The target is a DUF469 domain-containing protein from Alteromonadales, or possibly one domain of it, with the sequence: MNSTKNRRLRKKLYLDEFAMLGFEFSCTLNAKNSDDFDSLLSQLVDVVESRELSMGGGGDKTLFTAFICSDHRYKSATNEDLEAIIAWLDANEAIDNVTVGKLIDANYGI

The starting binder is a nanobody (VHH) with the sequence: QVQLQESGGGLVQAGGSLRVSCAASGRTFDINTMAWFRQAPGKEREFLAAMFEAGVTNYGDSVRGRFTISRDYAKNSVDLQLDGLRPEDTAVYYCAAQEPGIYGRKPENFAYWGQGTQVTVSS

Folding the sequences together gives this model.
């Protein structure tokens, strides 16, 4: 993208150096009941937040879909962040069918 | 058309160490995560360790702290250092790889497999 916009406008529109990249994932949460589902979700949120990331989306235990991005404006999730989240999901016996998209622009790539 | 080749297996005494290596050839851009499994006679394949493309690692519970997965850029290989070996570690050790975007620690999550290398730990 050729940006002829000044820095103030690029920042306001989250363009170029102000872009925020994130990634989408989906999985199955094999919760036994609603309390177990809430516990799994809380653990996932804790892992996401421990990396200074935020998570949006949701679903039920059969198909849980979320988008992960930085919790800081003008910061992006990295491939290392993506792999760390996926490694946590993979290591959890209650979680199956993990799929992950590539890093994409959180504002214009969805 | 990805080929995985294990090497470095052998006979070692209990308490000893061994390094197994996995070289990938062919269409290596068709793989992402590389992992090690093992299979003892009469048992199912067991996940040991994985190395993600950006360098994140994952370990099975039974080997955490004893085995270390690493990438050897000089040999263009993914290696598993086996320390503190016990007779129950005796198995065929397999290298496996996942296609991009496919994850999971079960054997069915891996599209490519090596032929395996035998590790035998004597008492």
């Amino acid at each position: 993208m050729n940006s002829t916009k000044n820095r103030r406008l690029r920042k306001k529109l989250y363009l170029d150096e102000f872009a925020m990249l994130g990634f989408e994932f989906s999985c199955t949460l094999n919760a036994k009941n609603s309390d177990d589902f809430d516990s799994l979700l809380s653990q996932l949120v804790d892992v996401v937040e421990s990396r200074e990331l935020s998570m949006g989306g949701g679903g039920d235990k059969t198909l849980f879909t979320a988008f992960i991005c930085s919790d800081h404006r003008y910061k992006s999730a990295t491939n290392e962040d993506l792999e760390a989240i996926i490694a946590w999901l993979d290591a959890n016996e209650a979680i199956d069918n993990v799929t992950v998209g590539k890093l994409i622009d959180a504002n214009y790539g969805i | 058309q990805v080929q995985l080749q294990e090497s470095g297996g052998g006979l070692v005494q209990a308490g000893g160490s061994l390094r197994v290596s996995c070289a990938a050839s062919g269409r290596t851009f068709d793989i992402n995560t590389m992992a090690w499994f093992r299979q003892a006679p009469g048992k199912e394949r067991e996940f040991l360790a994985a190395m993600f493309e950006a360098g994140v690692t994952n370990y099975g519970d039974s080997v955490r702290g004893r085995f270390t997965i690493s990438r050897d850029y000089a040999k263009n290989s993914v290696d598993l250092q086996l320390d503190g070996l016990r007779p129950e570690d005796t198995a065929v050790y397999y290298c496996a790889a996942q296609e991009p975007g496919i994850y999971g620690r079960k054997p069915e999550n891996f599209a490519y497999w090596g032929q395996g290398t035998q590790v035998t730990v004597s008492s």

Residues are numbered sequentially along each chain, not by an antibody scheme. All structures and binding outcomes described here are predicted by computation, and none has been measured.

The site has a helical part, including target residues N79, E83, I86, A87, D90 and A91, and a loop running from D96 to V100. In the starting model, the nanobody's CDR2 meets the helix: the backbone of residues 53 to 56 hydrogen-bonds to target E83, F52 lies against E83, I86 and A87, and N58 bonds to the backbone of A87. In CDR3, Y103 rests on target I86, V98 and V100, the G104 backbone bonds to D90, R105 leans on D90 and A91, and K106 forms a salt bridge with D96. Each step edits the parent sequence, meaning the best binder so far, and is judged against it.

The first step is V56L, and the variant's predicted affinity sinks far below that of the parent sequence. In CDR2, V56 touches target E83 with its side chain and bonds to it through its backbone. With leucine, the model finds no reliable placement for the binder. The longer side chain may crowd the helix and push that backbone away from the carboxylate.

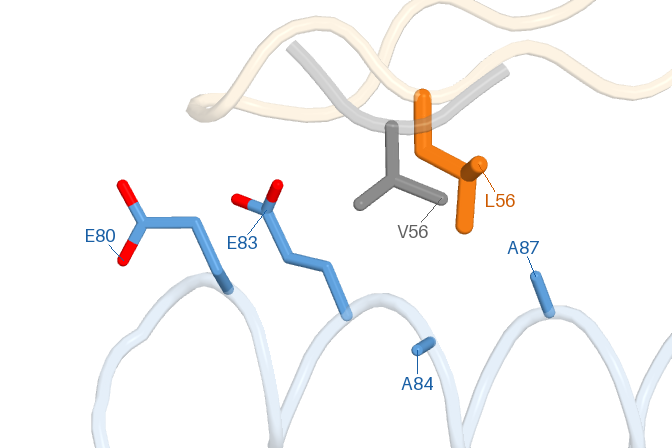
V56L beside target E80, E83, A84 and A87, with the old side chain in gray, the new one in orange and target residues in blue. Each close-up shows one of several predicted models, with close polar atoms joined by dashes; the description keeps to bonds found in a majority of the models.

F52Y/G104K gives what is likely a far poorer binder. F52 normally covers target I86 and A87, while the G104 backbone bonds to D90, but the variant has no well-defined binding mode. A hydroxyl and a long, charged side chain arrive together, so their effects cannot be separated here.

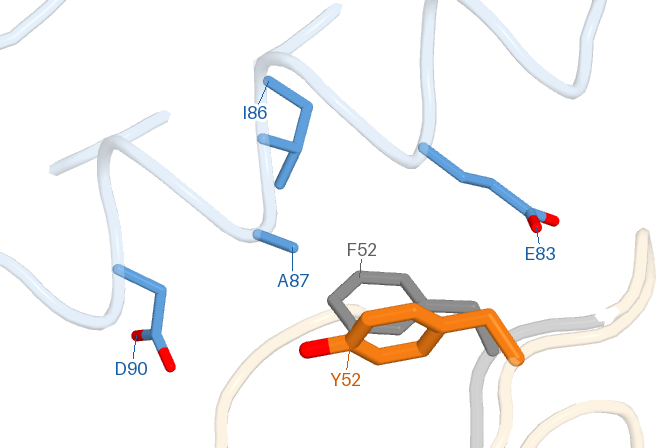
F52Y with target E83, I86, A87 and D90.

After V56I/E108D, the modelled interface is much less stable, and its geometry is uncertain. Binder E108, in CDR3, has no lasting contact with the target, which makes the extra carbon near target E83 the more natural suspect. That reading agrees with V56L, although isoleucine is not tested alone.

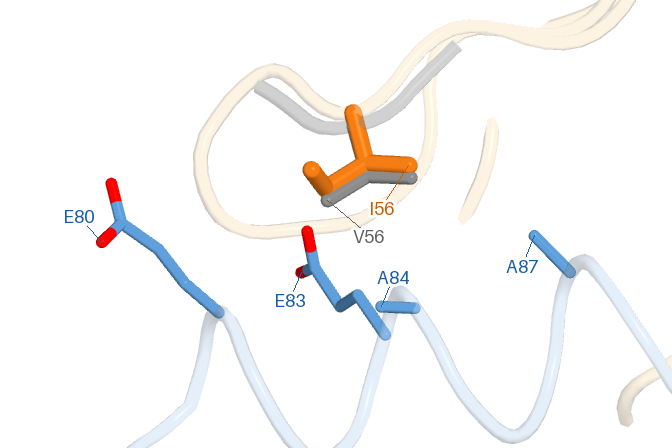
V56I overlaid on the parent pose, near target E80, E83, A84 and A87.

With G104N, computed affinity drops far below the parent's. Asparagine could in principle donate a hydrogen bond to target D90, yet no convincing complex emerges. The existing bond comes from the binder's backbone, and glycine may be what lets it approach so closely.

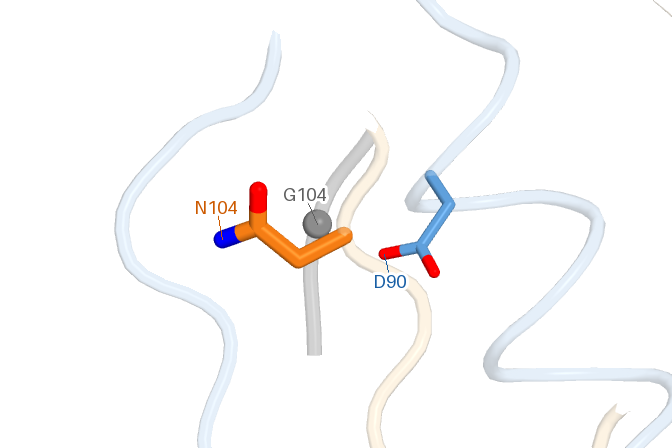
G104N overlaid on the parent pose, near target D90.

G104S is also expected to be a far weaker binder. Even this small side chain leaves the docking unresolved. Either there is very little room beside target D90, or CDR3 needs a backbone conformation that only glycine adopts easily.

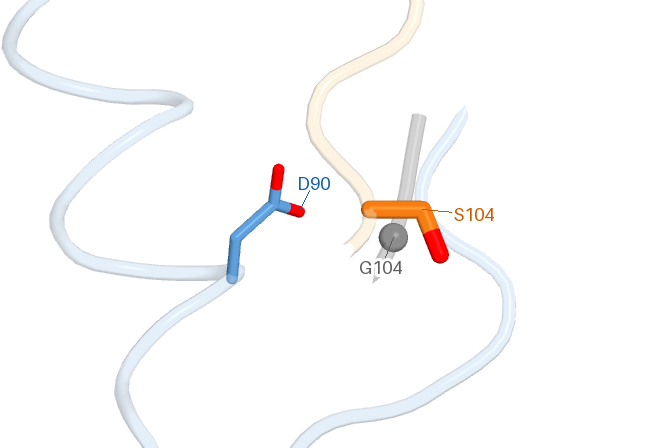
G104S overlaid on the parent pose, near target D90.

A54R/V56L leaves the predicted interface far less stable. Binder A54 sits against target N79 and E83, where arginine might seem a good match for the acidic surface, but the binder finds no settled position. V56L is already damaging alone, so the step shows only that arginine does not rescue it.

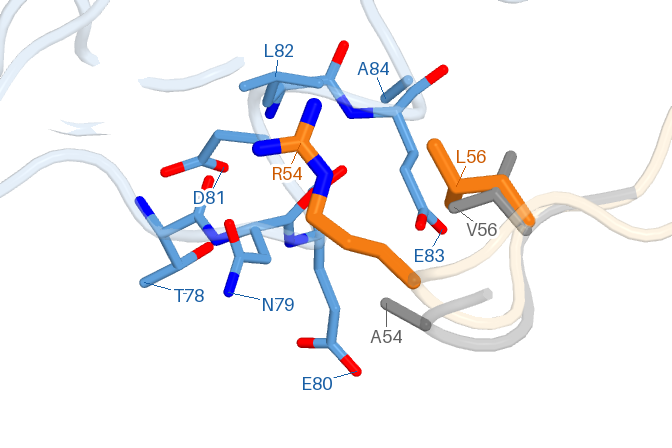
A54R/V56L overlaid on the parent pose, along target T78 to A84.

The G104Y variant's predicted affinity lies far beneath the parent's. An aromatic ring replaces the glycine that bonds to target D90, and the model again cannot place the binder with assurance. Side chains of very different sizes now give the same result, pointing to a need for glycine itself.

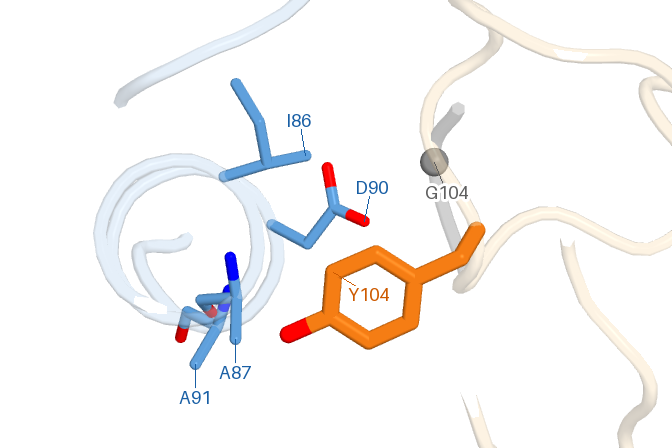
G104Y overlaid on the parent pose, near target I86, A87, D90 and A91.

Y103N yields a binder that is likely much poorer. The tyrosine in CDR3 spans the hydrophobic patch of target I86, V98 and V100, and no dependable complex is found with asparagine. A short, polar amide probably covers too little of that surface.

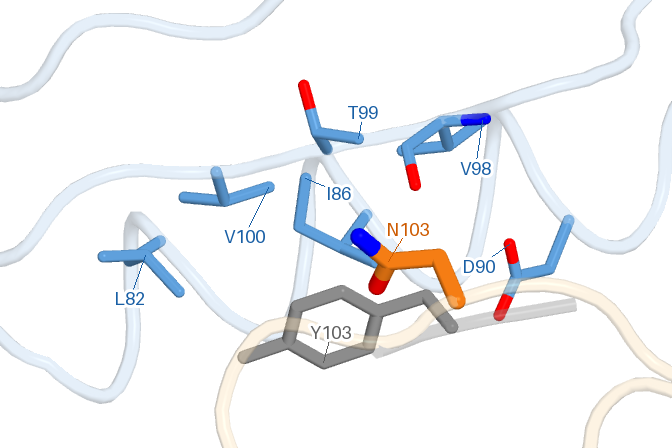
Y103N overlaid on the parent pose, near target I86, V98 and V100.

The interface after F52Y/Y103H is predicted to be more stable. Binder Y52 stays against target E83 and A87, gives up I86, and gains a hydrogen bond to D90, while H103 covers the same hydrophobic patch as the tyrosine did. The new bond is an attractive explanation, but this step does not isolate it. It does suggest that the glycine edit was the problem in F52Y/G104K. Both edits enter the parent sequence.

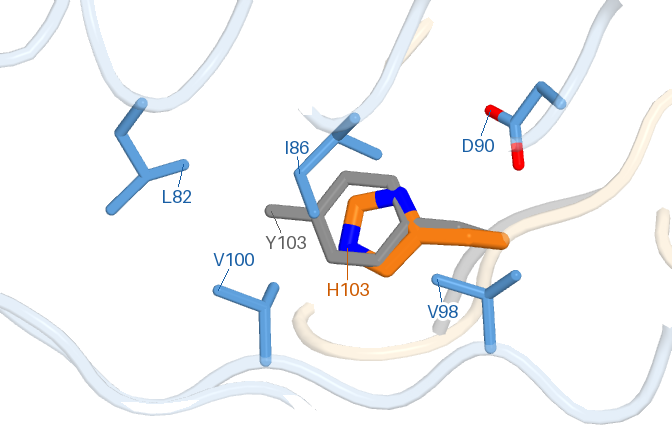
Y103H with target L82, I86, D90, V98 and V100.

With Y52E/G104Q, expected affinity falls far short of the new parent's, and no clear binding mode remains. Glutamate removes the binder's ring and brings negative charge near target E83 and D90, while glutamine displaces the sensitive glycine. Either could be enough.

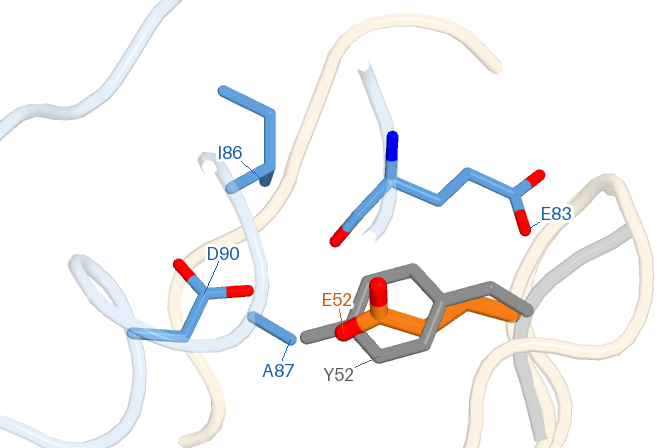
Y52E overlaid on the parent pose, near target E83, I86, A87 and D90.

N58D/G104E makes for a much weaker binder in the prediction, with no trustworthy docking. Aspartate lacks the amide with which binder N58 can donate a hydrogen bond to the target's A87 backbone, and both edits add acid near target D90. Since losing glycine is itself so costly, the effect of N58D remains unknown.

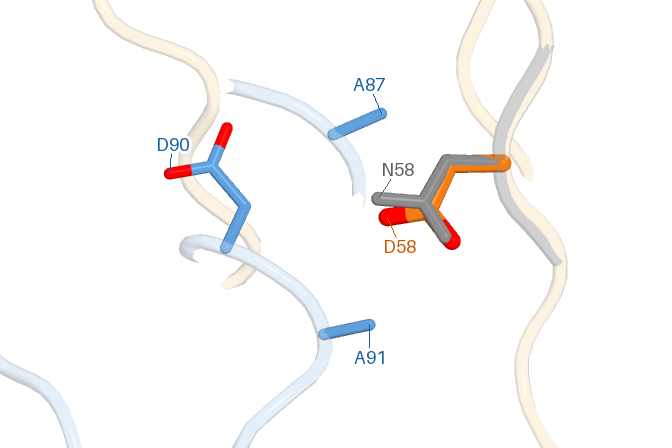
N58D overlaid on the parent pose, near target A87, D90 and A91.

Following Y52M/G55R, the modelled interface is less stable. Binder M52 touches target E83 and I86 but cannot replace the hydrogen bond to D90. R55 only grazes E83, despite their opposite charges, and the backbone bonds to E83 from positions 55 and 56 disappear. Binder H103 also slips off target V100. The loosening reaches both CDRs, and either edit may contribute.

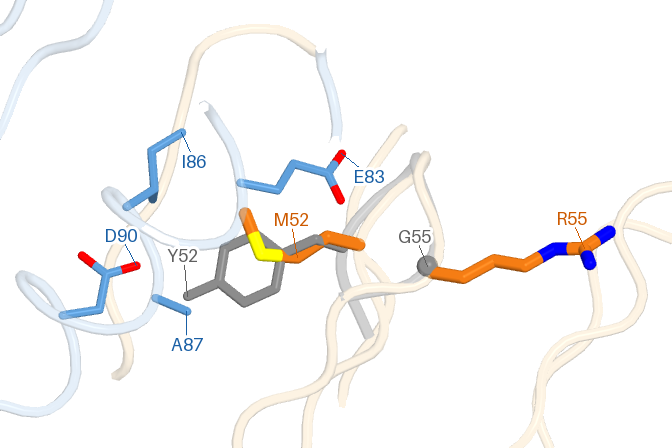
Y52M/G55R with target E83, I86, A87 and D90.

V56T raises predicted affinity above that of the parent sequence. In the parent, V56 lies against target E80, E83 and A84. Threonine concentrates on E83, keeping the backbone bond and adding one from its hydroxyl. Being about the size of valine, it presumably supplies a polar partner without the bulk of leucine or isoleucine.

The binder also shifts elsewhere: A54 leaves target N79, and N58 loses its side-on contact with A87. In CDR3, G101 and H103 gain backbone-to-backbone bonds with target V100 and V98, respectively. V56T is carried forward.

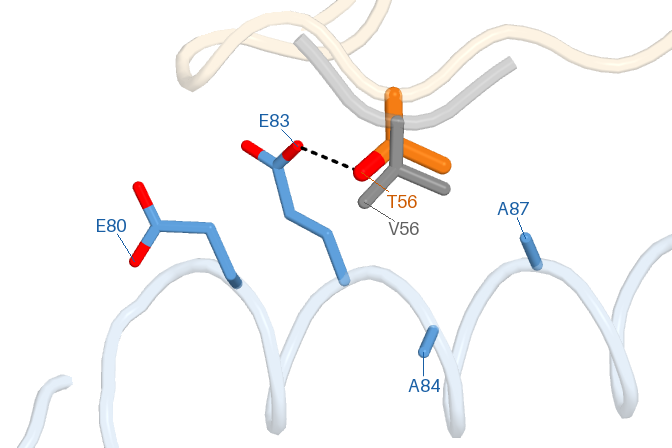
V56T with target E80, E83, A84 and A87.

H103L/R105W is likely a far poorer binder, and its position on the target is unresolved. Leucine looks chemically suited to the patch that binder H103 covers, but tryptophan puts a bulky, neutral ring where R105 lay against target D90 and A91. Losing positive charge there may matter, though neither edit is tested separately.

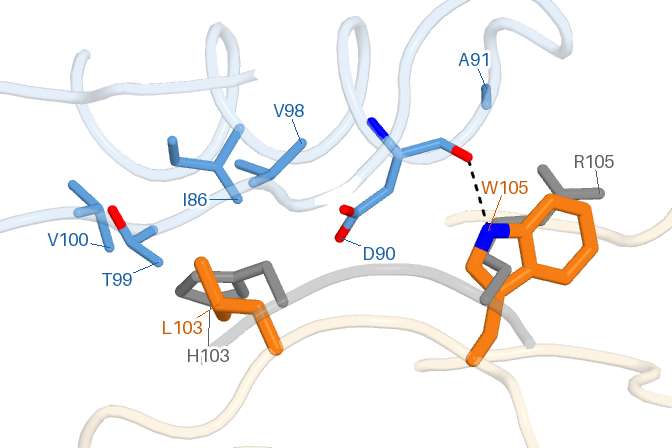
H103L/R105W with target I86, D90, A91, V98, T99 and V100.

Y52F/P100R leaves the computed interface less stable. Binder F52 regains target I86 but loses the hydrogen bond to D90, and the binder's position 100 makes no persistent contact as either proline or arginine. The result supports a role for the tyrosine hydroxyl, although removing proline could also alter the shape of CDR3.

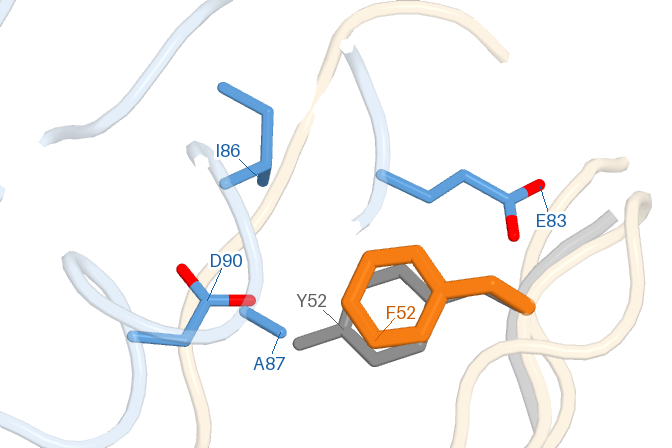
Y52F with target E83, I86, A87 and D90.

The I102E variant's predicted affinity slips below the parent's. Binder I102 only brushes target V98 and T99, and glutamate makes no regular contact, yet the flanking G101 and H103 both lose their backbone bonds to the target loop. Isoleucine may help hold this stretch in place, or the added charge may be unwelcome near an acidic site.

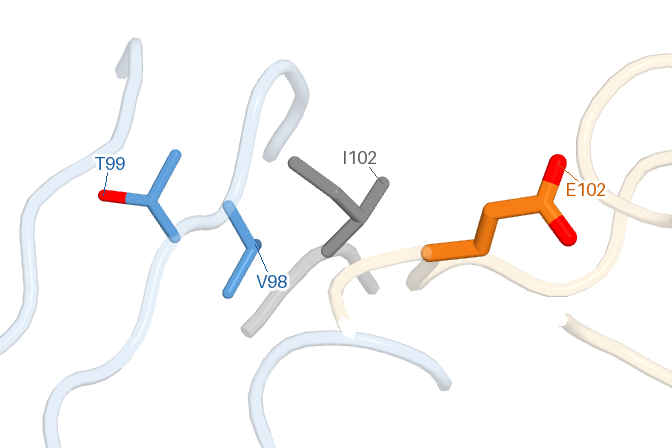
I102E with target V98 and T99.

H103K gives a binder that is expected to be better than the parent. Lysine keeps the contacts with target I86, V98 and V100 and the backbone bond to V98, so the contacts alone do not explain the gain. Its long hydrocarbon stem may cover the patch as asparagine could not, while its charge suits the acidic surroundings, though no new salt bridge appears. H103K joins the parent sequence.

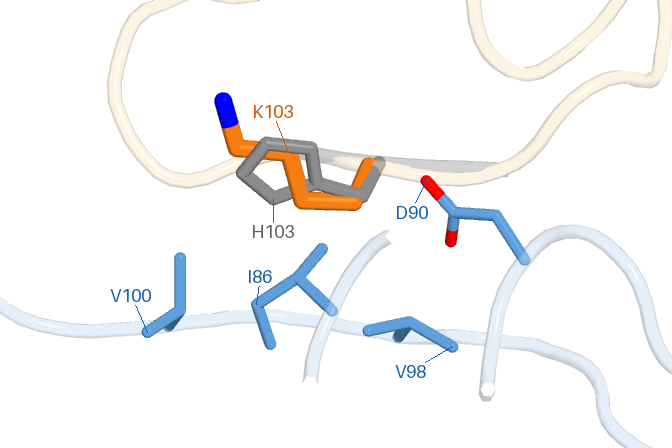
H103K with target I86, D90, V98 and V100.

With Y52H, the predicted interface is far less stable, and the binder no longer docks in a definite way. Histidine is aromatic and can form hydrogen bonds, but it is shorter than tyrosine. It probably cannot reach target D90, and it offers less nonpolar surface against the helix than phenylalanine or methionine.

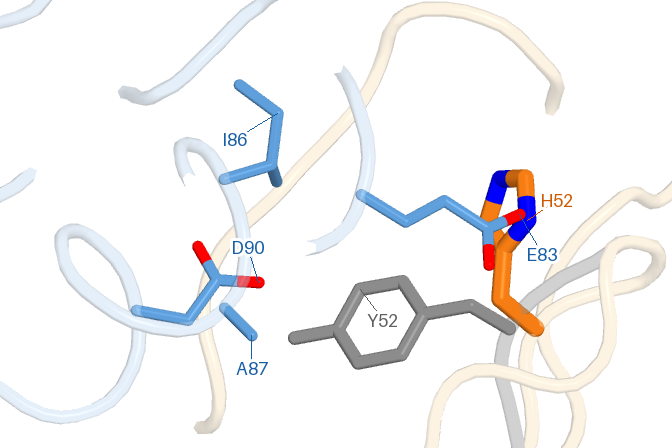
Y52H overlaid on the parent pose, near target E83, I86, A87 and D90.

The best design overall carries F52Y/V56T/Y103K. It is predicted to bind far better than the starting nanobody, through a confidently modelled interface, and its sequence is: QVQLQESGGGLVQAGGSLRVSCAASGRTFDINTMAWFRQAPGKEREFLAAMYEAGTTNYGDSVRGRFTISRDYAKNSVDLQLDGLRPEDTAVYYCAAQEPGIKGRKPENFAYWGQGTQVTVSS

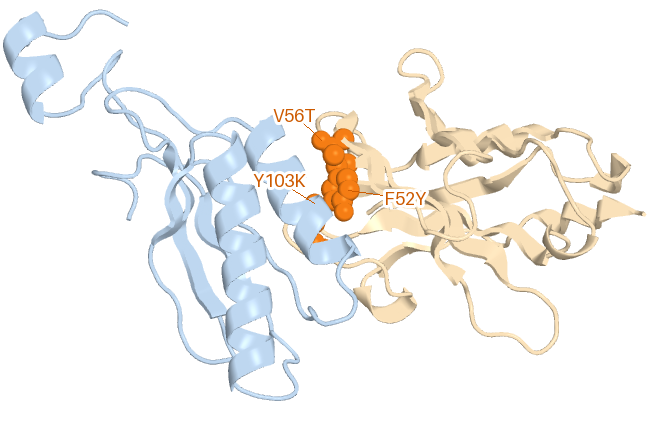
The final complex, with the target in pale blue, the binder in pale orange and the side chains that differ from the start as orange spheres.

For this target, the predictions favor a binder that surrounds E83 and D90 with hydrogen-bond donors and covers the hydrophobic patch of I86, V98 and V100. In CDR2, the backbone of residues 53 to 56 holds target E83, best supported by a compact, polar threonine at 56. Tyrosine is preferred at 52, where it lies on the helix and reaches target D90, and N58 is retained against the backbone of A87. In CDR3, the favored arrangement is lysine at 103 over the patch, glycine at 104, and isoleucine at 102 between the residues that pair with the target's backbone. R105 and K106 remain beside target D90 and D96, though their individual contributions are untested.

The predictions most clearly disfavor a side chain at binder position 104, added bulk at 56, asparagine at 103 and histidine at 52. No variant that introduces an acidic residue improves on its parent, but positive charge is no general remedy either, since none that introduces arginine does so. The edits that are kept preserve the backbone hydrogen bonds to the target and add polar or charged groups around them.